# Side chains at a minibinder's interface with a bacterial BD-FAE-like protein

A tryptophan, joined by two tyrosines in an aromatic patch, marked the binding site on this bacterial BD-FAE-like domain-containing protein. The 70-residue minibinder reached that patch with its strands, paired its second strand with a target strand, and laid its first helix along a target helix.

Target sequence: MENKIKNNLKIDKRIRAIFGEVELGSVTSSPASTREGIMADQDSEQAKQGRAILEMVNNSPHYKETVPETGLITTTKEFTSDPDGNTIKIQYIRPETEEKLPCVYYIHGGGMMVSSCFDELYSAWGRCIARQGVAVAMVDFRNAMWASSAPEVEPFPAGLNDCVSGLKWVHANAKELNIDNEKS

Starting binder sequence: SRLDLYFKFIKFVESFVEANGGVPSRDDIQEFVEELKEESDDSEDEIDEVEADVGIIPEGGSDFHLFFVL

Here is the predicted structure of the unmutated complex.
């Protein structure tokens, strides 16, 4: 997809600066393992080691060193997700200001299988975005393989539903979050 | 509505990745947008505006981030 963000004057210039230089391209991922294969493998020593390595890599101290928390306010919000009624967290990051800000809704990587928006890799992305003067709402949806902050591990589309519910929640709570959602 | 269009984009991208093992290409997204314009009650201008507010950031390998400018 051509990156239209850098040329869209309706988008706040700070958001355009962050995302307008990102080159969009295709990314090849492995086909997902069958649900049965994923569940059967979870207790193997290789799976436990792989998870531990991923968590170590995703949470390198270097991320905070490179993108510190200074000047930002980070809070954790919770909402009840539909249709399952489960609890999902949002990491909400914004500059220290009383101004109403534009907002970016962020869905972290990991194929909806692994990782968390609270992993330092992804928190650093949120801080980098927020440091440009915008609010960032990062949903911590349910994963299908290794739990996020949500302890339930559920097959696709559980995490997708959490992402949709989170967006509904951010939109409905824009005043409390002090964000400008007039585009929505 | 615009919010409903964001929901449709989230569902499209994540379902595409689930089914195909990779992010949709520009042609895949354009095909989805044209399908929306043919089947949706929303105006073509609103659909184009929402498309411009969605970003996919390759993370390297098979991974990516997805964001929406609200």
């Amino acid at each position: 997809m051509e990156n239209k963000i850098k040329n869209n004057l309706k988008i706040d210039k700070r958001i355009r600066a962050i995302f307008g230089e990102v080159e969009l391209g295709s990314v090849t991922s492995s086909p997902a393992s069958t649900r049965e294969g994923i569940m059967a493998d979870q207790d193997s020593e290789q799976a436990k080691q792989g998870r531990a390595i991923l968590e170590m890599v995703n949470n390198s101290p270097h991320y905070k060193e490179t993108v510190p928390e200074t000047g930002l306010i980070t809070t954790t919000k919770e909402f009840t997700s539909d249709p399952d009624g489960n609890t999902i967290k949002i990491q909400y990051i914004r500059p220290e200001t009383e101004e109403k800000l534009p907002c970016v809704y962020y869905i972290h990587g990991g194929g909806m299988m692994v990782s968390s928006c609270f992993d330092e890799l992804y928190s650093a992305w949120g801080r980098c975005i927020a440091r440009q003067g915008v609010a960032v709402a990062m949903v911590d949806f349910r994963n299908a393989m290794w739990a996020s902050s949500a302890p339930e591990v559920e097959p696709f589309p559980a995490g997708l539903n959490d992402c949709v519910s989170g967006l509904k929640w951010v939109h409905a709570n824009a005043k409390e979050l002090n964000i400008d959602n007039e585009k929505s | 509505s615009r919010l409903d269009l964001y929901f449709k984009f989230i569902k499209f991208v994540e379902s595409f990745v689930e089914a195909n093992g990779g992010v949709p290409s520009r042609d895949d997204i354009q095909e989805f947008v044209e399908e929306l314009k043919e089947e949706s009650d929303d105006s073509e201008d609103e659909i184009d505006e929402v498309e411009a507010d969605v970003g996919i950031i390759p993370e390297g390998g098979s991974d990516f981030h997805l964001f929406f400018v609200l």

All structures and changes in binding described here were predicted by computation, and none was confirmed by measurement. Each mutant was made from the working design, meaning the best sequence so far, and compared with it.

## The first helix and the strands

Model output for E14I showed greatly improved binding. Glu14, in the binder's first helix, had rested against target Met112 and Leu160. Isoleucine kept both and also reached target Phe156 and Cys163. This nonpolar patch probably suited a branched hydrocarbon better than a carboxylate, which is costly to take out of water. E14I was carried forward.

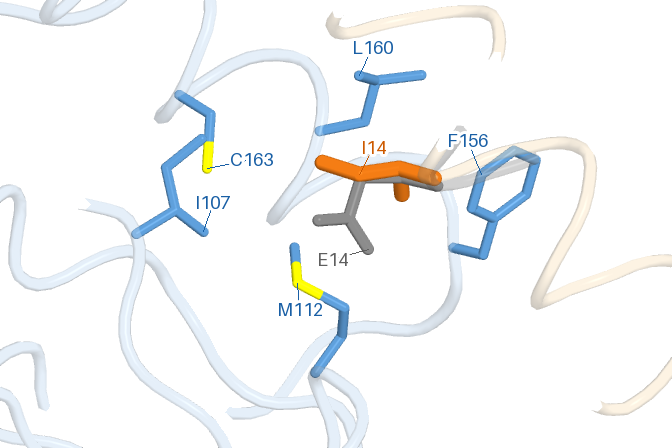
E14I is shown with the old side chain in gray, the new one in orange, and target Ile107, Met112, Phe156, Leu160 and Cys163 in blue. These views use one predicted model apiece and draw its polar contacts as dashes; the text goes by what most predictions agree on, which may be fewer bonds.

Next to the working design, the L70F mutant was predicted to bind worse. The binder's terminal Leu70 made a backbone hydrogen bond with target Cys103 and nestled against Cys103, Tyr105 and Leu167. Phenylalanine kept these contacts and added target Val170 and Asn181, but the binder shifted. The ring may have fitted only at a cost to the wider interface, and leucine stayed.

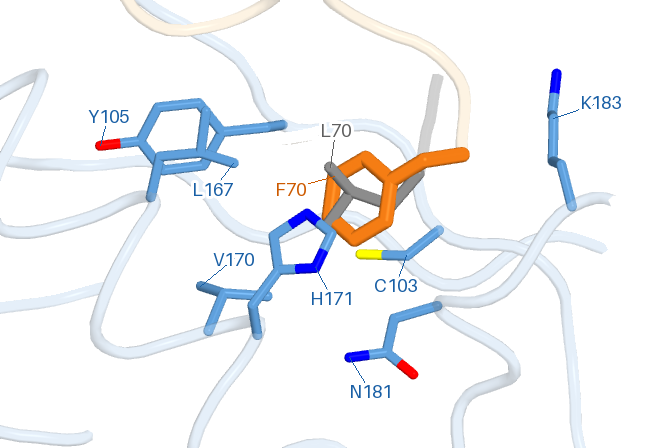
L70F is shown among target residues including Cys103, Tyr105, Leu167, Val170 and Asn181.

With S15F and I57F together, the modelled interaction was strongly disfavoured. In the binder's first helix, Phe15 pressed against target Phe156 and Leu160, which serine had only grazed. In its first strand, Phe57 met target Trp125 as isoleucine had. The binder moved, however, and its Ile14 lost target Cys163. Added bulk plausibly disturbed the fit, though neither mutation could be blamed alone. Both were dropped.

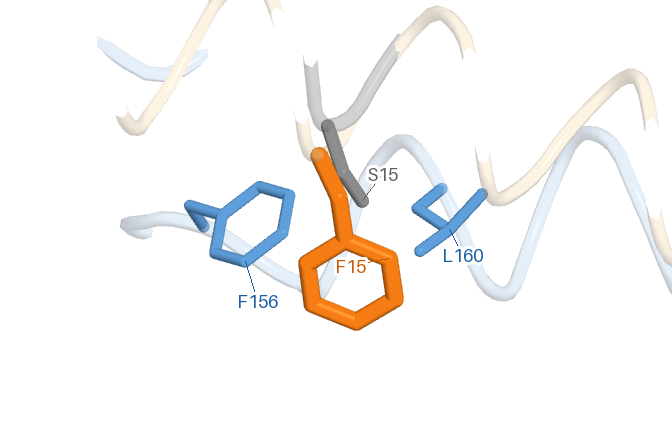
S15F is shown beside target Phe156 and Leu160.

In the prediction, H65Y rendered the binder far less sticky toward the target. His65, on the binder's second strand, had hydrogen-bonded to target Tyr106 and sat against the aromatic patch of Tyr106, Tyr122 and Trp125. Tyrosine merely brushed target Tyr106 and Ile107, and the binder shifted, its Asp63 no longer lying against target Gly110. The longer aromatic side chain probably did not fit, and it was not kept.

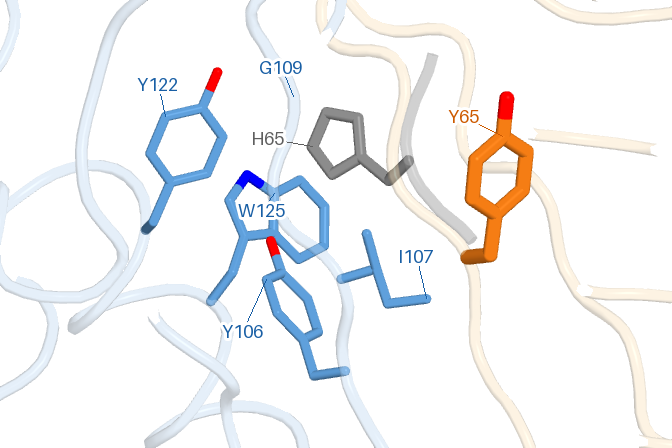
H65Y is shown with target Tyr106, Ile107, Gly109, Tyr122 and Trp125.

## Along the face of the first helix

Checked in silico, R2L with I14R looked like a large downgrade. The mutant could not be placed reliably on the target, so its contacts were unknown. Replacing binder Arg2 removed a positive charge near target Lys183, which might have helped, but Arg14 put a charge where isoleucine had met a nonpolar patch. The E14I result made position 14 the likelier cause, although this pair did not isolate it. Neither mutation was kept.

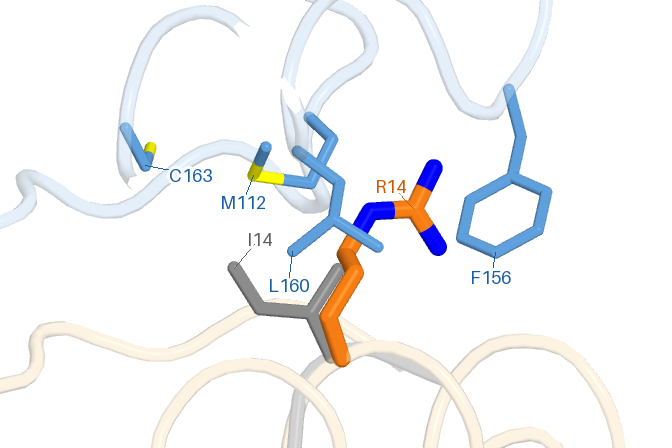
I14R is laid onto the earlier design's pose, beside target Met112, Phe156, Leu160 and Cys163.

Model output for K11F indicated impaired binding. Binder Lys11 had lain across target Leu160 and Val164, whereas phenylalanine touched only Leu160. Lysine's flexible hydrocarbon stem may have followed this surface better than a rigid ring could, and Lys11 remained.

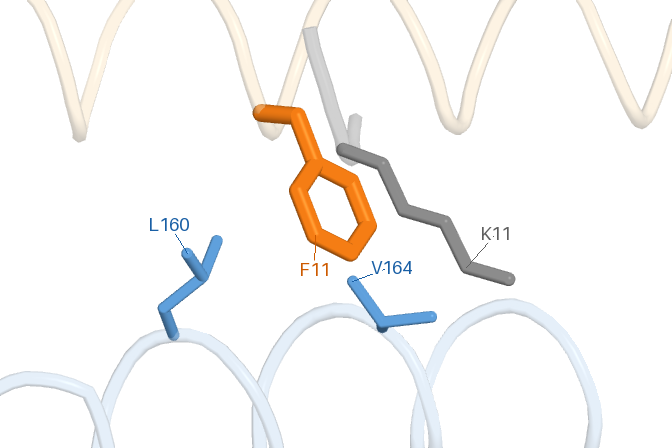
K11F is shown against target Leu160 and Val164.

Compared with the working design, the mutant carrying F7M and F64T was predicted to bind far worse. Binder Phe7 had covered target Val164, Leu167 and Lys168, and methionine missed Leu167. Binder Tyr6 also lost target Leu167 and binder Ile14 lost target Phe156, although binder Ile10 gained target Tyr105. On the second strand, position 64 only skimmed the target's His108 to Gly110 loop with either side chain. Looser helix packing was a plausible cause, but either mutation could have contributed, and both were discarded.

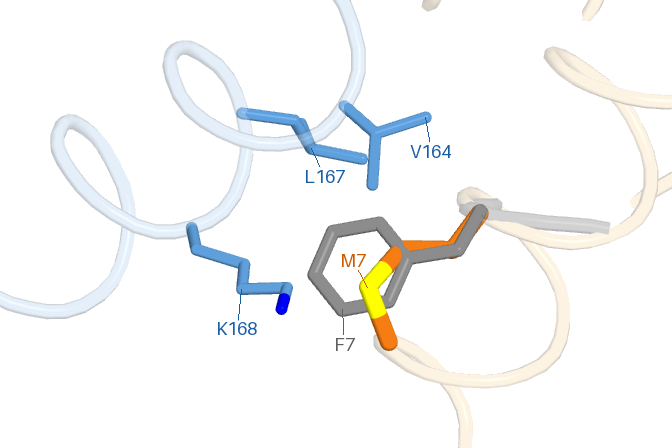
F7M is shown with target Val164, Leu167 and Lys168, with the old binder laid onto the new pose.

Under F7V and I10N, interaction with the target was expected to be strongly disfavoured. No dependable arrangement of the complex emerged. Valine offered much less surface than binder Phe7, while asparagine put a polar amide where binder Ile10 had met target Ile107 and Leu167. Together they probably eroded the helix's hydrophobic face, and the working design stood.

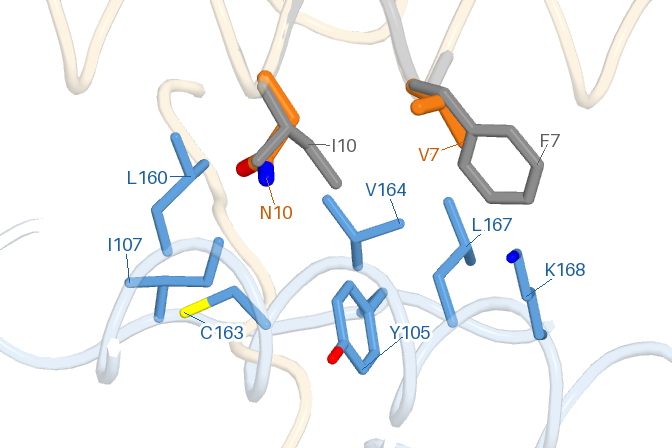
F7V and I10N are laid onto the earlier design's pose, near target residues including Ile107, Val164, Leu167 and Lys168.

## The second strand and its flanking loops

F64N made the modelled binder far less sticky. Binder Phe64 had only light contact with target His108, Gly109 and Gly110, and asparagine had similarly light contact with target Ser29 and Gly109. Further along, binder Phe67 lost target Tyr106 while binder Phe68 gained target Ile107. These contacts did not explain so large an effect, though asparagine's lower preference for strands may have mattered. Phe64 stayed.

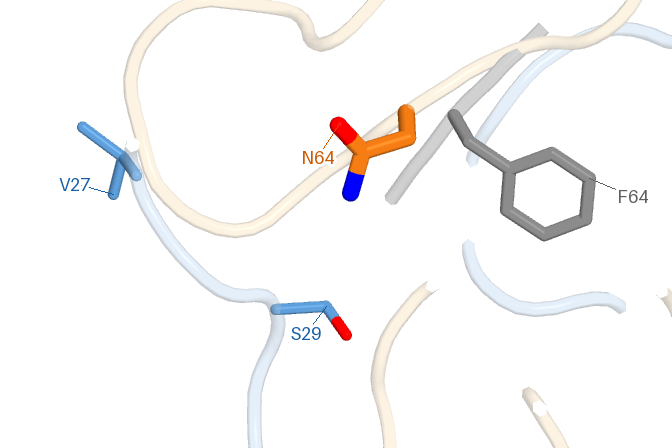
F64N is shown near target Val27 and Ser29, with the old binder laid onto the new pose.

Tested in silico, D63Q looked like a downgrade. Binder Asp63 had hydrogen-bonded to the backbone of target Gly110 and Gly111. Glutamine still touched Gly110 but made neither bond. A short carboxylate is well suited to accepting hydrogen bonds from a glycine-rich loop, which probably explained the preference. Aspartate was retained.

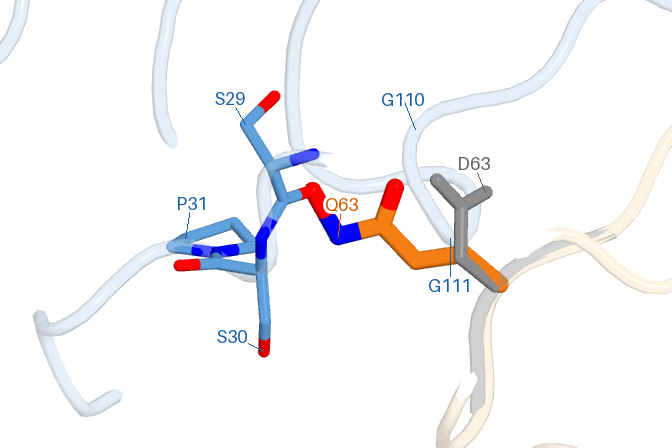
D63Q is shown with target Ser29, Ser30, Pro31, Gly110 and Gly111, with the old binder laid onto the new pose.

Model output for L70G pointed to severely impaired binding. The mutant had no trustworthy placement on the target. Glycine removed the side chain that had met target Cys103, Tyr105 and Leu167, and probably loosened the end of the paired strand. Taken with L70F, this suggested a space best filled by a medium-sized hydrophobic residue. Leu70 was kept.

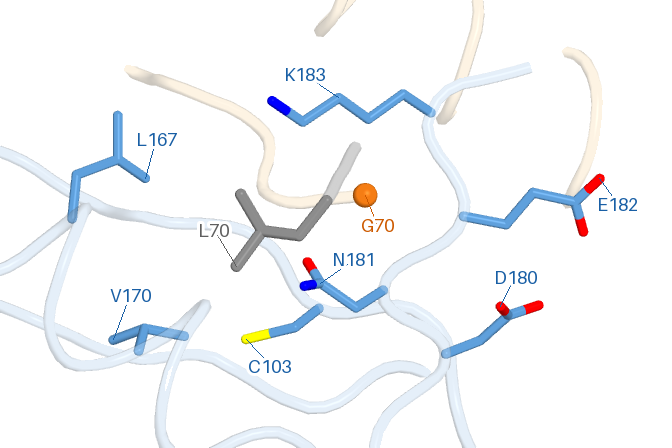
L70G is shown among target residues including Cys103, Leu167, Val170 and Lys183.

Next to the working design, the F68I mutant was predicted to bind better. Binder Phe68 had both leaned on target Tyr105 and formed a backbone hydrogen bond with it. Isoleucine kept only the bond in this model, so added contact did not explain the gain. Its branching near the backbone favours strands and may have steadied the pairing. F68I joined E14I in the working design.

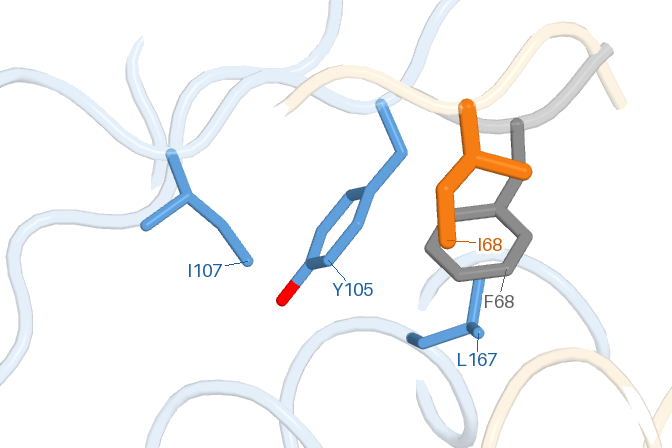
F68I is shown beside target Tyr105, Ile107 and Leu167.

Under S62D, the computed interaction was disfavoured. Ser62, in the loop before the binder's second strand, had grazed target Gly111, and aspartate instead grazed target Arg35 without forming a salt bridge. Binder Ile10 gained target Ile107 and binder Glu59 gained a hydrogen bond to target Tyr122, while binder Phe64 lost target Met112. These mixed changes gave no clear explanation, and serine stayed.

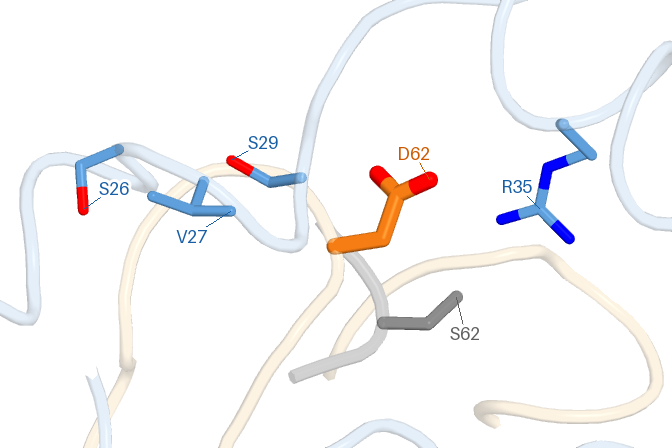
S62D is shown near target Ser26, Val27, Ser29 and Arg35.

## The aromatic patch and the wider interface

Together, G55V and H65Q rendered the binder stickier in the prediction. Gly55, in the binder's first strand, had no consistent partner, whereas valine reached target Phe19. Binder Gln65 preserved histidine's hydrogen bond to target Tyr106 and its contacts across the aromatic patch. The binder shifted, its Ile10 trading target Leu167 for Tyr105 and Ile107, and its Pro58 meeting target Val27. Valine may have added useful hydrophobic contact while glutamine filled histidine's role, but their effects were not separated. Both were carried forward.

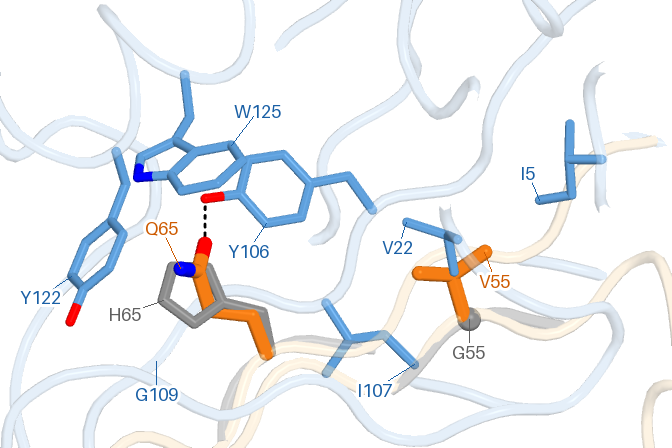
G55V and H65Q are shown with target residues including Ile5, Val22, Tyr106, Tyr122 and Trp125, with the old binder laid onto the new pose.

Checked in silico on this updated working design, F64N looked like a downgrade. Here binder Phe64 rested on target Met112, while asparagine only brushed target His108 and Gly109. Among other rearrangements, binder Ile14 gained target Ile107 but lost Phe156 and Cys163. The ring may have supported neighbouring contacts, which would fit the losses in every mutant that replaced it. Phe64 was kept.

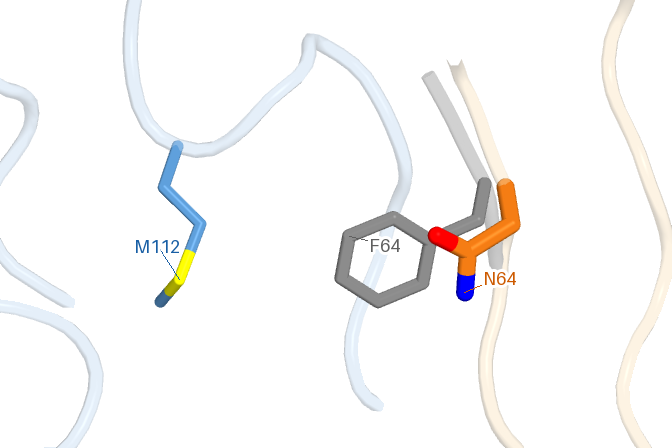
F64N is shown beside target Met112.

Model output for K11Q showed essentially unaltered binding. On the first helix, glutamine kept target Leu160 and lost Val164, just as phenylalanine had. Losing Val164 was therefore unlikely to explain K11F by itself, and the ring's bulk or rigidity seemed the better explanation. Lys11 remained.

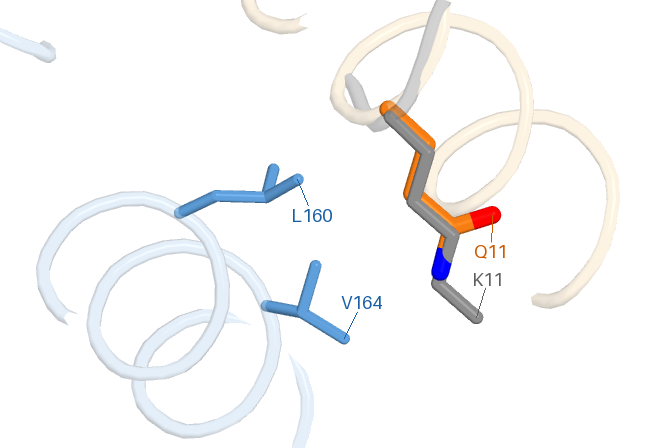
K11Q is shown against target Leu160 and Val164.

Beside the working design, the V54A mutant was predicted to bind about equally well. Neither side chain at this first-strand position made a lasting target contact. Binder Pro58 lost target Val27 and binder Ile68 lost its packing against target Tyr105, apparently at little cost. The mutation was not adopted.

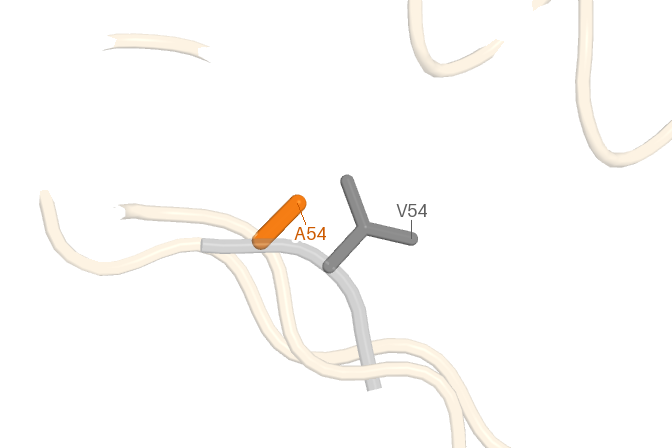
V54A is shown with no target residue close enough to be drawn.

## What the target asked of a binder

The best design overall carried E14I, G55V, H65Q and F68I. It was predicted to bind far better than the start, with a confidently modelled interface.

Final binder sequence: SRLDLYFKFIKFVISFVEANGGVPSRDDIQEFVEELKEESDDSEDEIDEVEADVVIIPEGGSDFQLFIVL

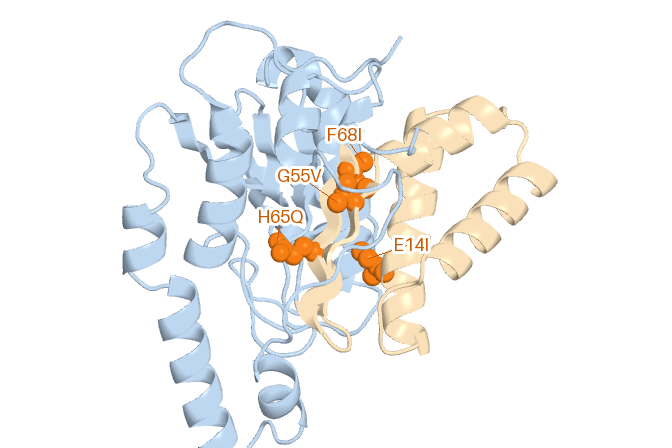
The whole final complex is shown with the target in pale blue, the binder in pale orange, and the side chains that differ from the start as orange spheres.

The predictions favoured a hydrophobic face on the binder's first helix. The clearest case was isoleucine at position 14, against target Met112, Phe156, Leu160 and Cys163. Binder Phe7 and Ile10 extended that face, though they were changed only in double mutants. Position 11 accepted flexible lysine or glutamine.

Along the second strand, the predictions favoured backbone pairing with target Cys103, Tyr105 and Ile107, with isoleucine at binder position 68 and leucine at 70. They also favoured binder Asp63 for the target's glycine loop, Phe64 beside it, and a modestly sized hydrogen-bonding residue at 65 for the aromatic patch. Glutamine served there in combination with binder Val55, which met target Phe19.

The choices to avoid, by these predictions, were charge at binder position 14, larger aromatic side chains at 11, 65 or 70, paired phenylalanines at 15 and 57, glutamine at 63, asparagine at 64 and glycine at 70.